# A nanobody interface on an anti-anti-sigma factor

The target is an anti-anti-sigma factor from Thermomonosporaceae. Its binding site is a largely helical surface that mixes hydrophobic side chains with polar and basic ones, and the binder is a 126-residue nanobody. All structures and outcomes described here come from modelling, and none has been checked by experiment.

Target sequence: MEVNPEFDDGILKIVRTFEPEGLRVEGELDAARHSVFAEQLRRLRSGRNVHLDLSRLGFIDLGGLHLLAKHATRLPADAALVLDHLSPDVESVIDMVGWHRLPGLARGRRLAETGGNA

Starting nanobody: EVQLLESGGGLVQAGDSLRLSCAASGRTESIGAMGWFRQAPGKEREFVAAIILSSGSTYYADSVKGRFTISRDNAKNTVYLQMNSLKPEDTAIYYCAAGLLPVESILPNPEGYDYWGQGTQVTVSS

The predicted pose of the binder on its target:
């Protein structure tokens, strides 16, 4: 069952996650939600890796992706923002723009790779 | 972290040429685009030119098209602005900018850039 969300306006929902520690971002992250998302990223201030679960994210605009990249560039050298369950479209954009070499931004588990033994 | 250092500004006569340079240092592999903006006294910062570092594609404000050329070195950590046929209206502080996003639609917008130089003065007299 869901824990009380950090933010929920019926379009974008942000939920604190554990194991791994981070956030799950659900729904649509558009221009109207950039400020809220930026604040939630700022609150993730830590000296260890933090995971974003993107499995329920239906839409993110280029401004939202920019916020992820900016946050990652400000992390300590031994910490990363780990992007779990990237969609093929988002992953393709990250690969094409070269963000995969950004030291504070990392790819995590992919969709379809979490299948267990039958 | 990226630092940008502009050079090449100065005082010239109308019709002269100048070449500005911007050297990027630090974590430069994350930079997707670099550009030039300018700000005259009493005016807002204005887009001048930009280049997407991976493709070499260049973009210009209408006011400088045909007179200014942006280019880059082979290592993609220094960009140049060749300014020909300078006019008194080109007088401004010129700022180098670098951004993570190599996306054409945001290149004219200062908010699309993540790192800024301190600026270099260009003064064009009659």
């Amino acid at each position: 069952m869901e824990v009380n969300p950090e933010f929920d306006d019926g379009i974008l929902k942000i939920v604190r996650t554990f194991e791994p520690e981070g956030l799950r971002v659900e729904g649509e992250l558009d221009a109207a939600r950039h400020s809220v998302f930026a604040e939630q990223l700022r609150r993730l201030r830590s000296g260890r890796n933090v995971h974003l679960d993107l499995s329920r994210l239906g839409f993110i605009d280029l401004g939202g992706l920019h916020l992820l990249a900016k946050h990652a560039t400000r992390l300590p050298a031994d910490a990363a923002l780990v992007l779990d369950h990237l969609s093929p479209d988002v992953e393709s954009v990250i690969d094409m723009v070269g963000w995969h070499r950004l030291p504070g931004l990392a790819r995590g588990r992919r969709l379809a790779e979490t299948g267990g033994n039958a | 972290e990226v630092q940008l250092l502009e050079s090449g500004g100065g005082l010239v006569q109308a019709g002269d040429s100048l070449r500005l340079s911007c050297a990027a240092s630090g974590r430069t592999e994350s930079i997707g685009a670099m550009g030039w903006f300018r700000q005259a006294p009493g005016k807002e910062r204005e887009f001048v030119a930009a280049i997407i570092l991976s493709s070499g594609s260049t973009y210009y404000a209408d006011s400088v098209k045909g007179r200014f050329t942006i280019s880059r070195d082979n290592a993609k950590n220094t960009v140049y602005l060749q300014m020909n046929s300078l006019k008194p209206e080109d007088t401004a502080i010129y700022y180098c900018a670098a951004g993570l996003l190599p996306v054409e639609s945001i290149l004219p917008n200062p908010e699309g850039y993540d790192y800024w130089g301190q600026g270099t003065q260009v003064t064009v007299s009659s």

Residues are numbered sequentially along each chain, not by an antibody scheme. Each mutant is made from the running best and compared with it.

## CDR3 at the target's Leu62 and His66

L101F, in CDR3, is predicted to bind more weakly than the starting design. The nanobody's Leu101 packs against the target's Leu62, His66 and Trp99. Phenylalanine is also hydrophobic, but larger and flatter. The mutant has no reliable pose, so its contacts cannot explain the loss.

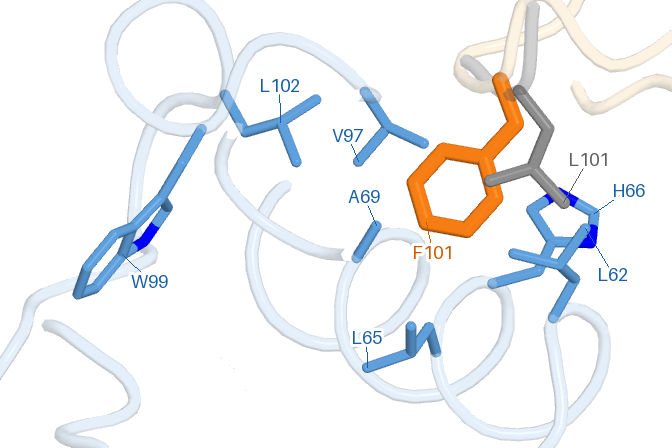
L101F near the target's Leu62, His66 and Trp99, with the old side chain in gray, the new one in orange and target residues in blue. Throughout, dashed lines are the polar contacts of just the one model drawn; the discussion ignores those that don't recur across predictions.

L101I brings a large predicted loss, and the complex is again uncertain. Isoleucine matches leucine in size but branches closer to the backbone, which suggests that shape matters here as well as hydrophobicity.

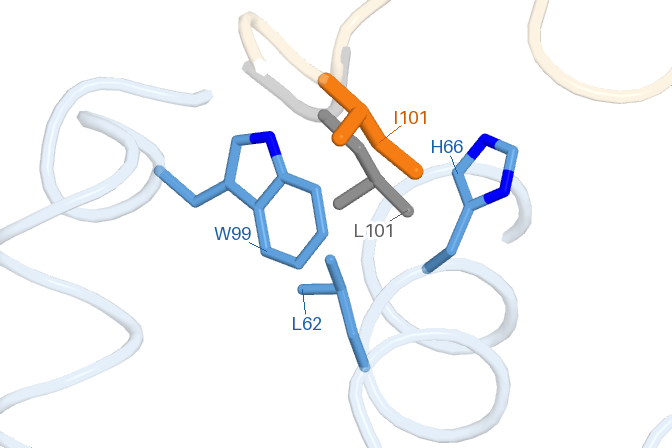
L101I beside the target's Leu62, His66 and Trp99.

With L101H, predicted affinity is much lower. No dependable pose emerges, but a polar imidazole is plausibly a poor partner for the nonpolar surface that leucine covers.

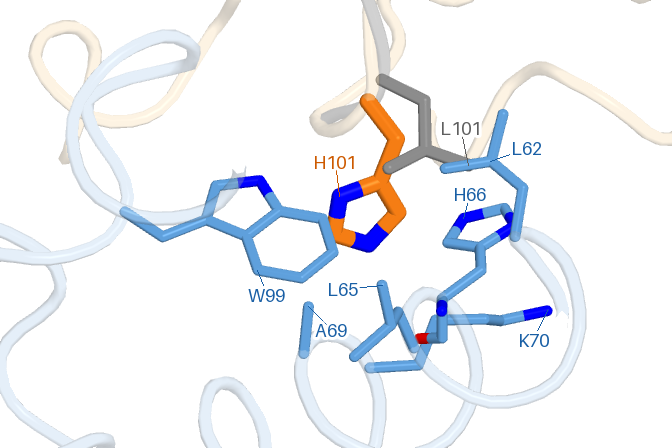
L101H laid onto the earlier pose, near the target's Leu62, His66 and Trp99.

D114S, later in CDR3, sharply decreases predicted affinity. The nanobody's Asp114 hydrogen-bonds to the target's His66 and packs against it. Serine is shorter and uncharged and may be unable to hold that histidine, although the mutant's placement is too uncertain to confirm this.

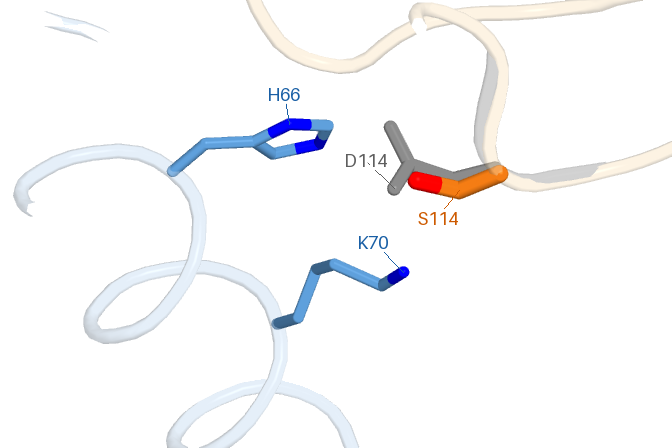
D114S laid onto the earlier pose, with the target's His66 and Lys70.

## CDR1 and the base of CDR3

Combining S30D in CDR1 with L101I gives a large predicted loss and no trustworthy pose. The nanobody's Ser30 only grazes the target's Leu102. Because L101I alone already causes a large predicted loss, this mutant says little about the aspartate.

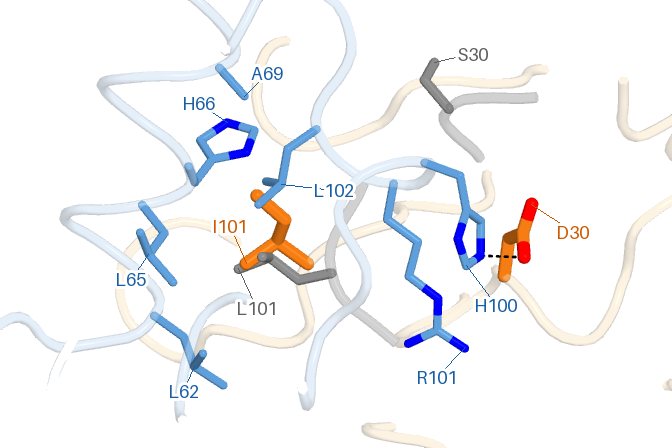
S30D and L101I, with target residues including Leu62, His66, Arg101 and Leu102.

R27K is predicted to bind far more weakly. Arg27, in CDR1, rests on the target's Pro103, whereas the lysine mutant cannot be placed with confidence. The positive charge is preserved, so the relevant feature may be arginine's longer reach or its flat guanidinium group.

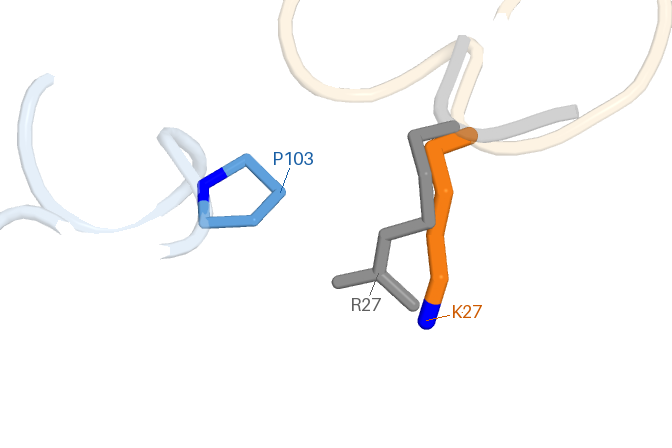
R27K beside the target's Pro103.

Predicted affinity decreases steeply with L100E. Leu100, in CDR3, packs on the target's Ala69, Lys70 and Thr73 and makes a backbone hydrogen bond to its Trp99. The mutant's pose is unresolved. Although a lysine is close by, burying a carboxylate on this patch probably costs more than any charge attraction returns.

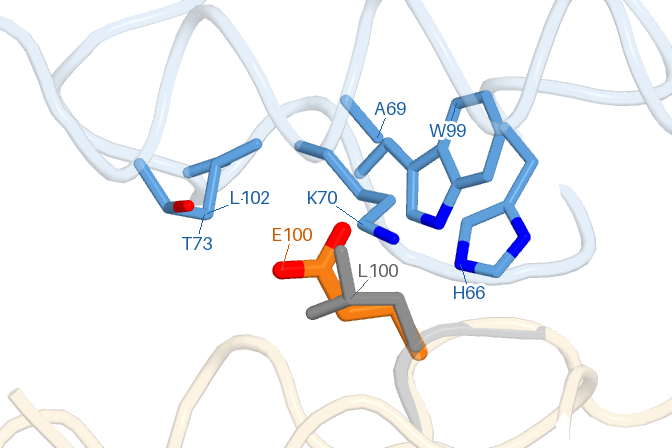
L100E laid onto the earlier pose, near the target's Ala69, Lys70 and Thr73.

S30E also produces a large predicted loss, with no credible pose. The serine's slight contact with the target's Leu102 does not account for this, though a longer, charged side chain may fit poorly at this edge. The starting design remains the running best.

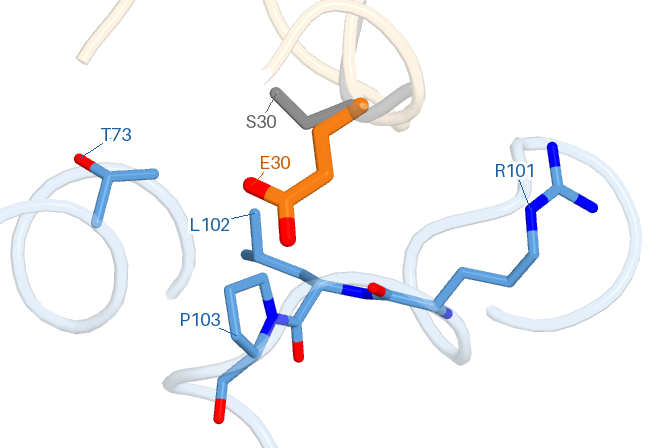
S30E laid onto the earlier pose, near the target's Arg101, Leu102 and Pro103.

## CDR3 between positions 103 and 114

V103F is predicted to bind more tightly. The nanobody's Val103 reaches only Leu62 on the target, while phenylalanine also packs on Val93, Met96 and Val97. The ring appears to fill a hydrophobic patch that valine is too small to cover.

Other contacts adjust as well. The nanobody's Arg27 gains a hydrogen bond to the backbone of the target's Thr73, and its Ser30 and Leu100 gain backbone hydrogen bonds to the target's Arg101. Its Leu101 no longer packs on the target's Trp99. This mutant becomes the running best.

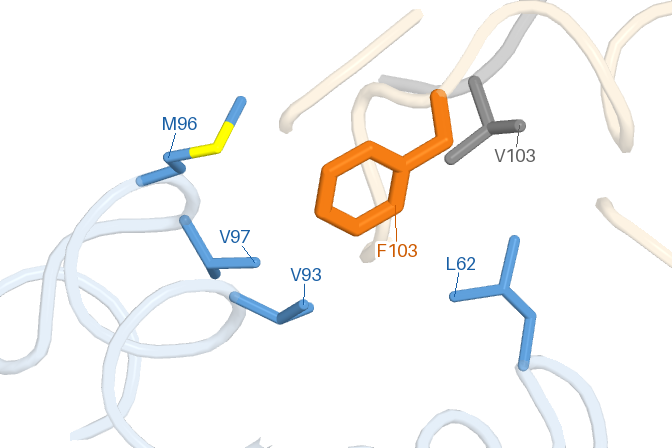
V103F among the target's Leu62, Val93, Met96 and Val97.

Together, R27T and D114G leave predicted affinity far lower, and the binding geometry is unclear. The substitutions remove the arginine that bonds to the target's Thr73 backbone and the aspartate that bonds to its His66 and, in the running best, also packs on its Lys70. Either could be responsible.

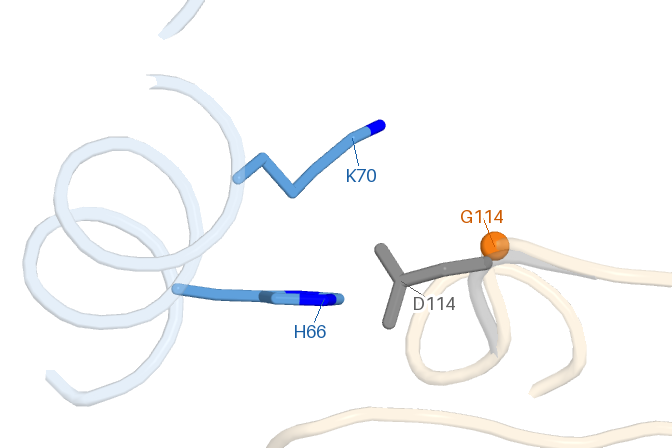
D114G from the double mutant, laid onto the earlier pose with the target's His66 and Lys70.

Pairing E29S in CDR1 with G112W in CDR3 yields a predicted gain. The nanobody's position 29 makes only marginal contact with the target's Arg101, before and after. Its Gly112 merely brushes the target's His66, but tryptophan packs on Leu62, Gly63 and His66. The nanobody's Arg27 also gains a hydrogen bond to the target's Leu75 backbone.

A broad indole is well suited to lying over a helix where glycine leaves the surface open. That is a plausible source of the gain, but neither substitution is tested alone. Both are carried forward.

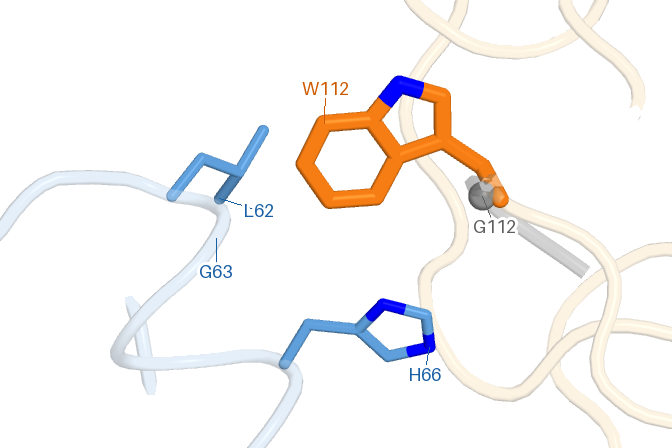
G112W from the double mutant, against the target's Leu62, Gly63 and His66.

F103Y decreases predicted affinity. Tyrosine still packs on the target's Leu62 and Met96 and adds a hydrogen bond to the Val93 backbone, but it loses phenylalanine's packing on Val93 and Val97. In such a nonpolar patch, the new bond seemingly fails to pay for accommodating the hydroxyl.

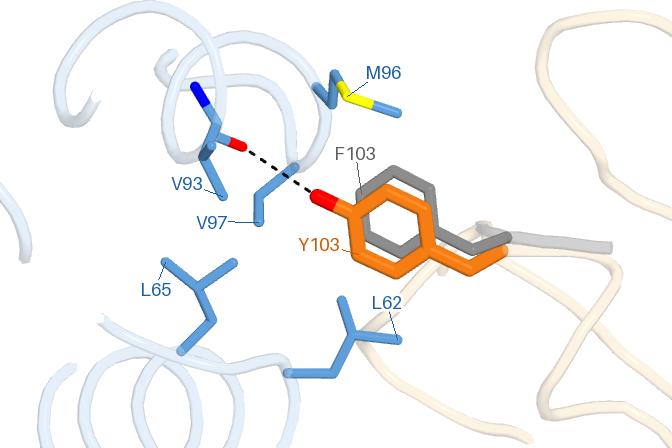
F103Y near the target's Leu62, Val93, Met96 and Val97.

The reversion F103V is predicted to bind more weakly. Valine again touches only the target's Leu62, and the nanobody's neighboring Pro102 loses its packing on the target's Val97. This supports the inference that the patch needs a large nonpolar side chain, and Phe103 stays.

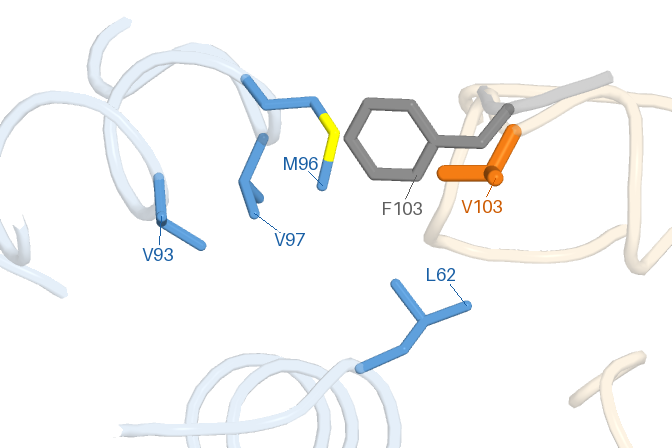
F103V with the target's Leu62, Val93, Met96 and Val97.

With D114N, the predicted loss is large and no pose is convincing. Asparagine has nearly the shape of aspartate and can still form hydrogen bonds, but it has no charge. Taken with the serine result, this suggests that the carboxylate itself matters beside the target's His66 and Lys70.

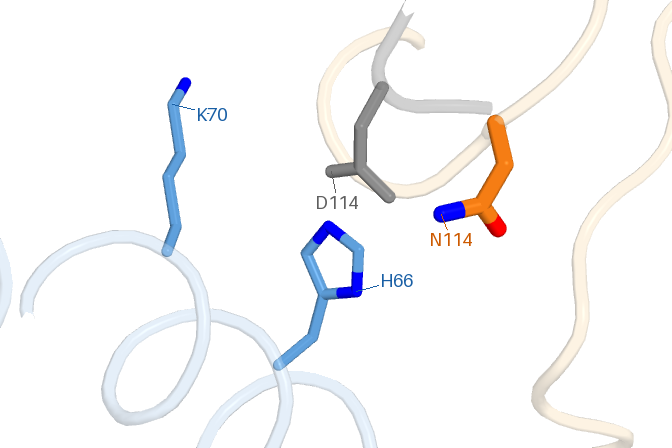
D114N beside the target's His66 and Lys70.

## The surface between the target's Ala69 and Arg101

L100D is predicted to bind much more weakly, with no well-defined complex. In the running best, the nanobody's Leu100 covers the target's Ala69, Lys70 and Thr73 and makes a backbone hydrogen bond to its Arg101. As with glutamate, the likely problem is a charge replacing nonpolar packing.

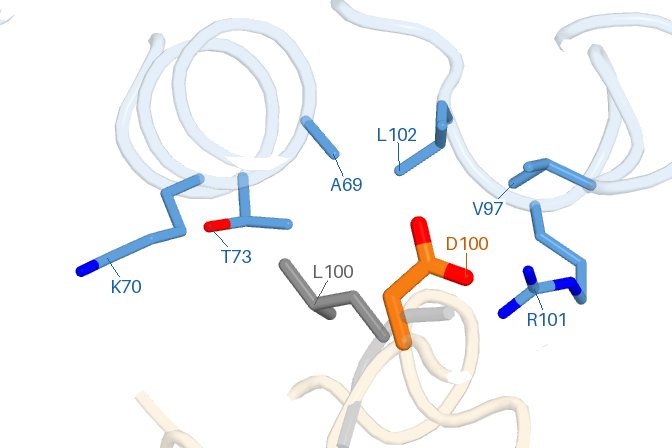
L100D laid onto the earlier pose, near the target's Ala69, Lys70, Thr73 and Arg101.

I31Q, in CDR1, greatly decreases predicted affinity. The nanobody's Ile31 makes a backbone hydrogen bond to the target's Arg101, whereas glutamine packs on the target's Gly98 in a shifted pose. The nanobody's Ser30 and Leu100 also lose their bonds to Arg101, and its Arg27 loses the bond to the target's Thr73.

New contacts, from Arg27 to the target's Pro76 backbone and Pro103 and from Leu100 to its His66, apparently do not compensate. The isoleucine side chain may help to hold CDR1 in position.

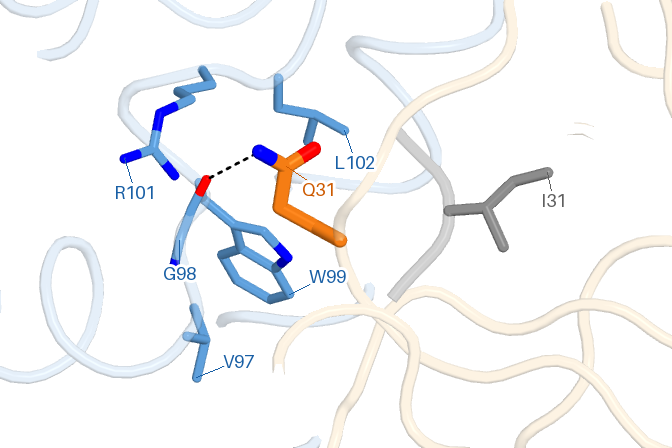
I31Q, with the old binder laid onto the new pose, near the target's Gly98 and Arg101.

When L101F is made in the current running best, predicted affinity increases. Leucine here packs only on the target's Leu62 and His66, and phenylalanine adds Leu65, Ala69 and Val97. This extra coverage seems to outweigh the loss of backbone bonds from the nanobody's Ser30 and Leu100 to the target's Arg101, and of Asp114's packing on the target's His66. The substitution is kept.

The same substitution gives a predicted loss in the starting design, so its effect depends on context. The intervening substitutions may seat CDR3 so that the ring fits, although no mutant shows which of them is needed.

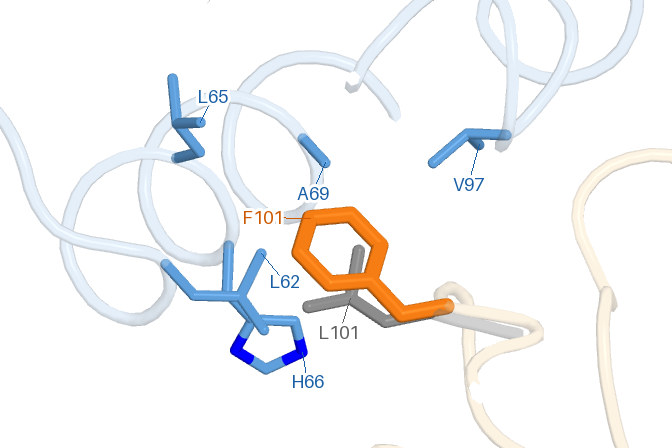
L101F among the target's Leu62, Leu65, His66, Ala69 and Val97.

## What the target wants from a binder

The best design overall carries E29S, L101F, V103F and G112W. Its interface is modelled with confidence, and its predicted affinity is much higher than that of the starting design.

Final nanobody: EVQLLESGGGLVQAGDSLRLSCAASGRTSSIGAMGWFRQAPGKEREFVAAIILSSGSTYYADSVKGRFTISRDNAKNTVYLQMNSLKPEDTAIYYCAAGLFPFESILPNPEWYDYWGQGTQVTVSS

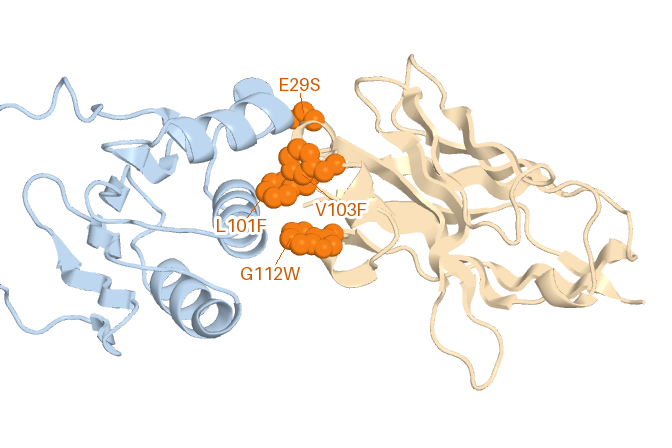
The final complex, with the target in pale blue, the nanobody in pale orange and side chains that differ from the start as orange spheres.

The predictions favor a hydrophobic CDR3 spread across the target's helices. The nanobody's Leu100 covers the target's Ala69, Lys70 and Thr73, and its Pro102 rests on the target's Val97. Phenylalanine at 103 suits the patch formed by the target's Leu62, Val93, Met96 and Val97. Phenylalanine at 101 extends the packing to the target's Leu65 and Ala69, but is favored only with the other substitutions present. Tryptophan at 112, introduced alongside Ser29, covers the target's Leu62, Gly63 and His66.

Around this core, the predictions favor keeping the nanobody's Asp114 for the target's His66, Arg27 for the backbone of its Thr73 and Leu75, and Ile31 beside its Arg101. In the nanobody, they disfavor acidic residues at 100, glutamate at 30, glutamine at 31, isoleucine or histidine at 101, and valine or tyrosine at 103. Even the conservative substitutions R27K and D114N carry large predicted losses.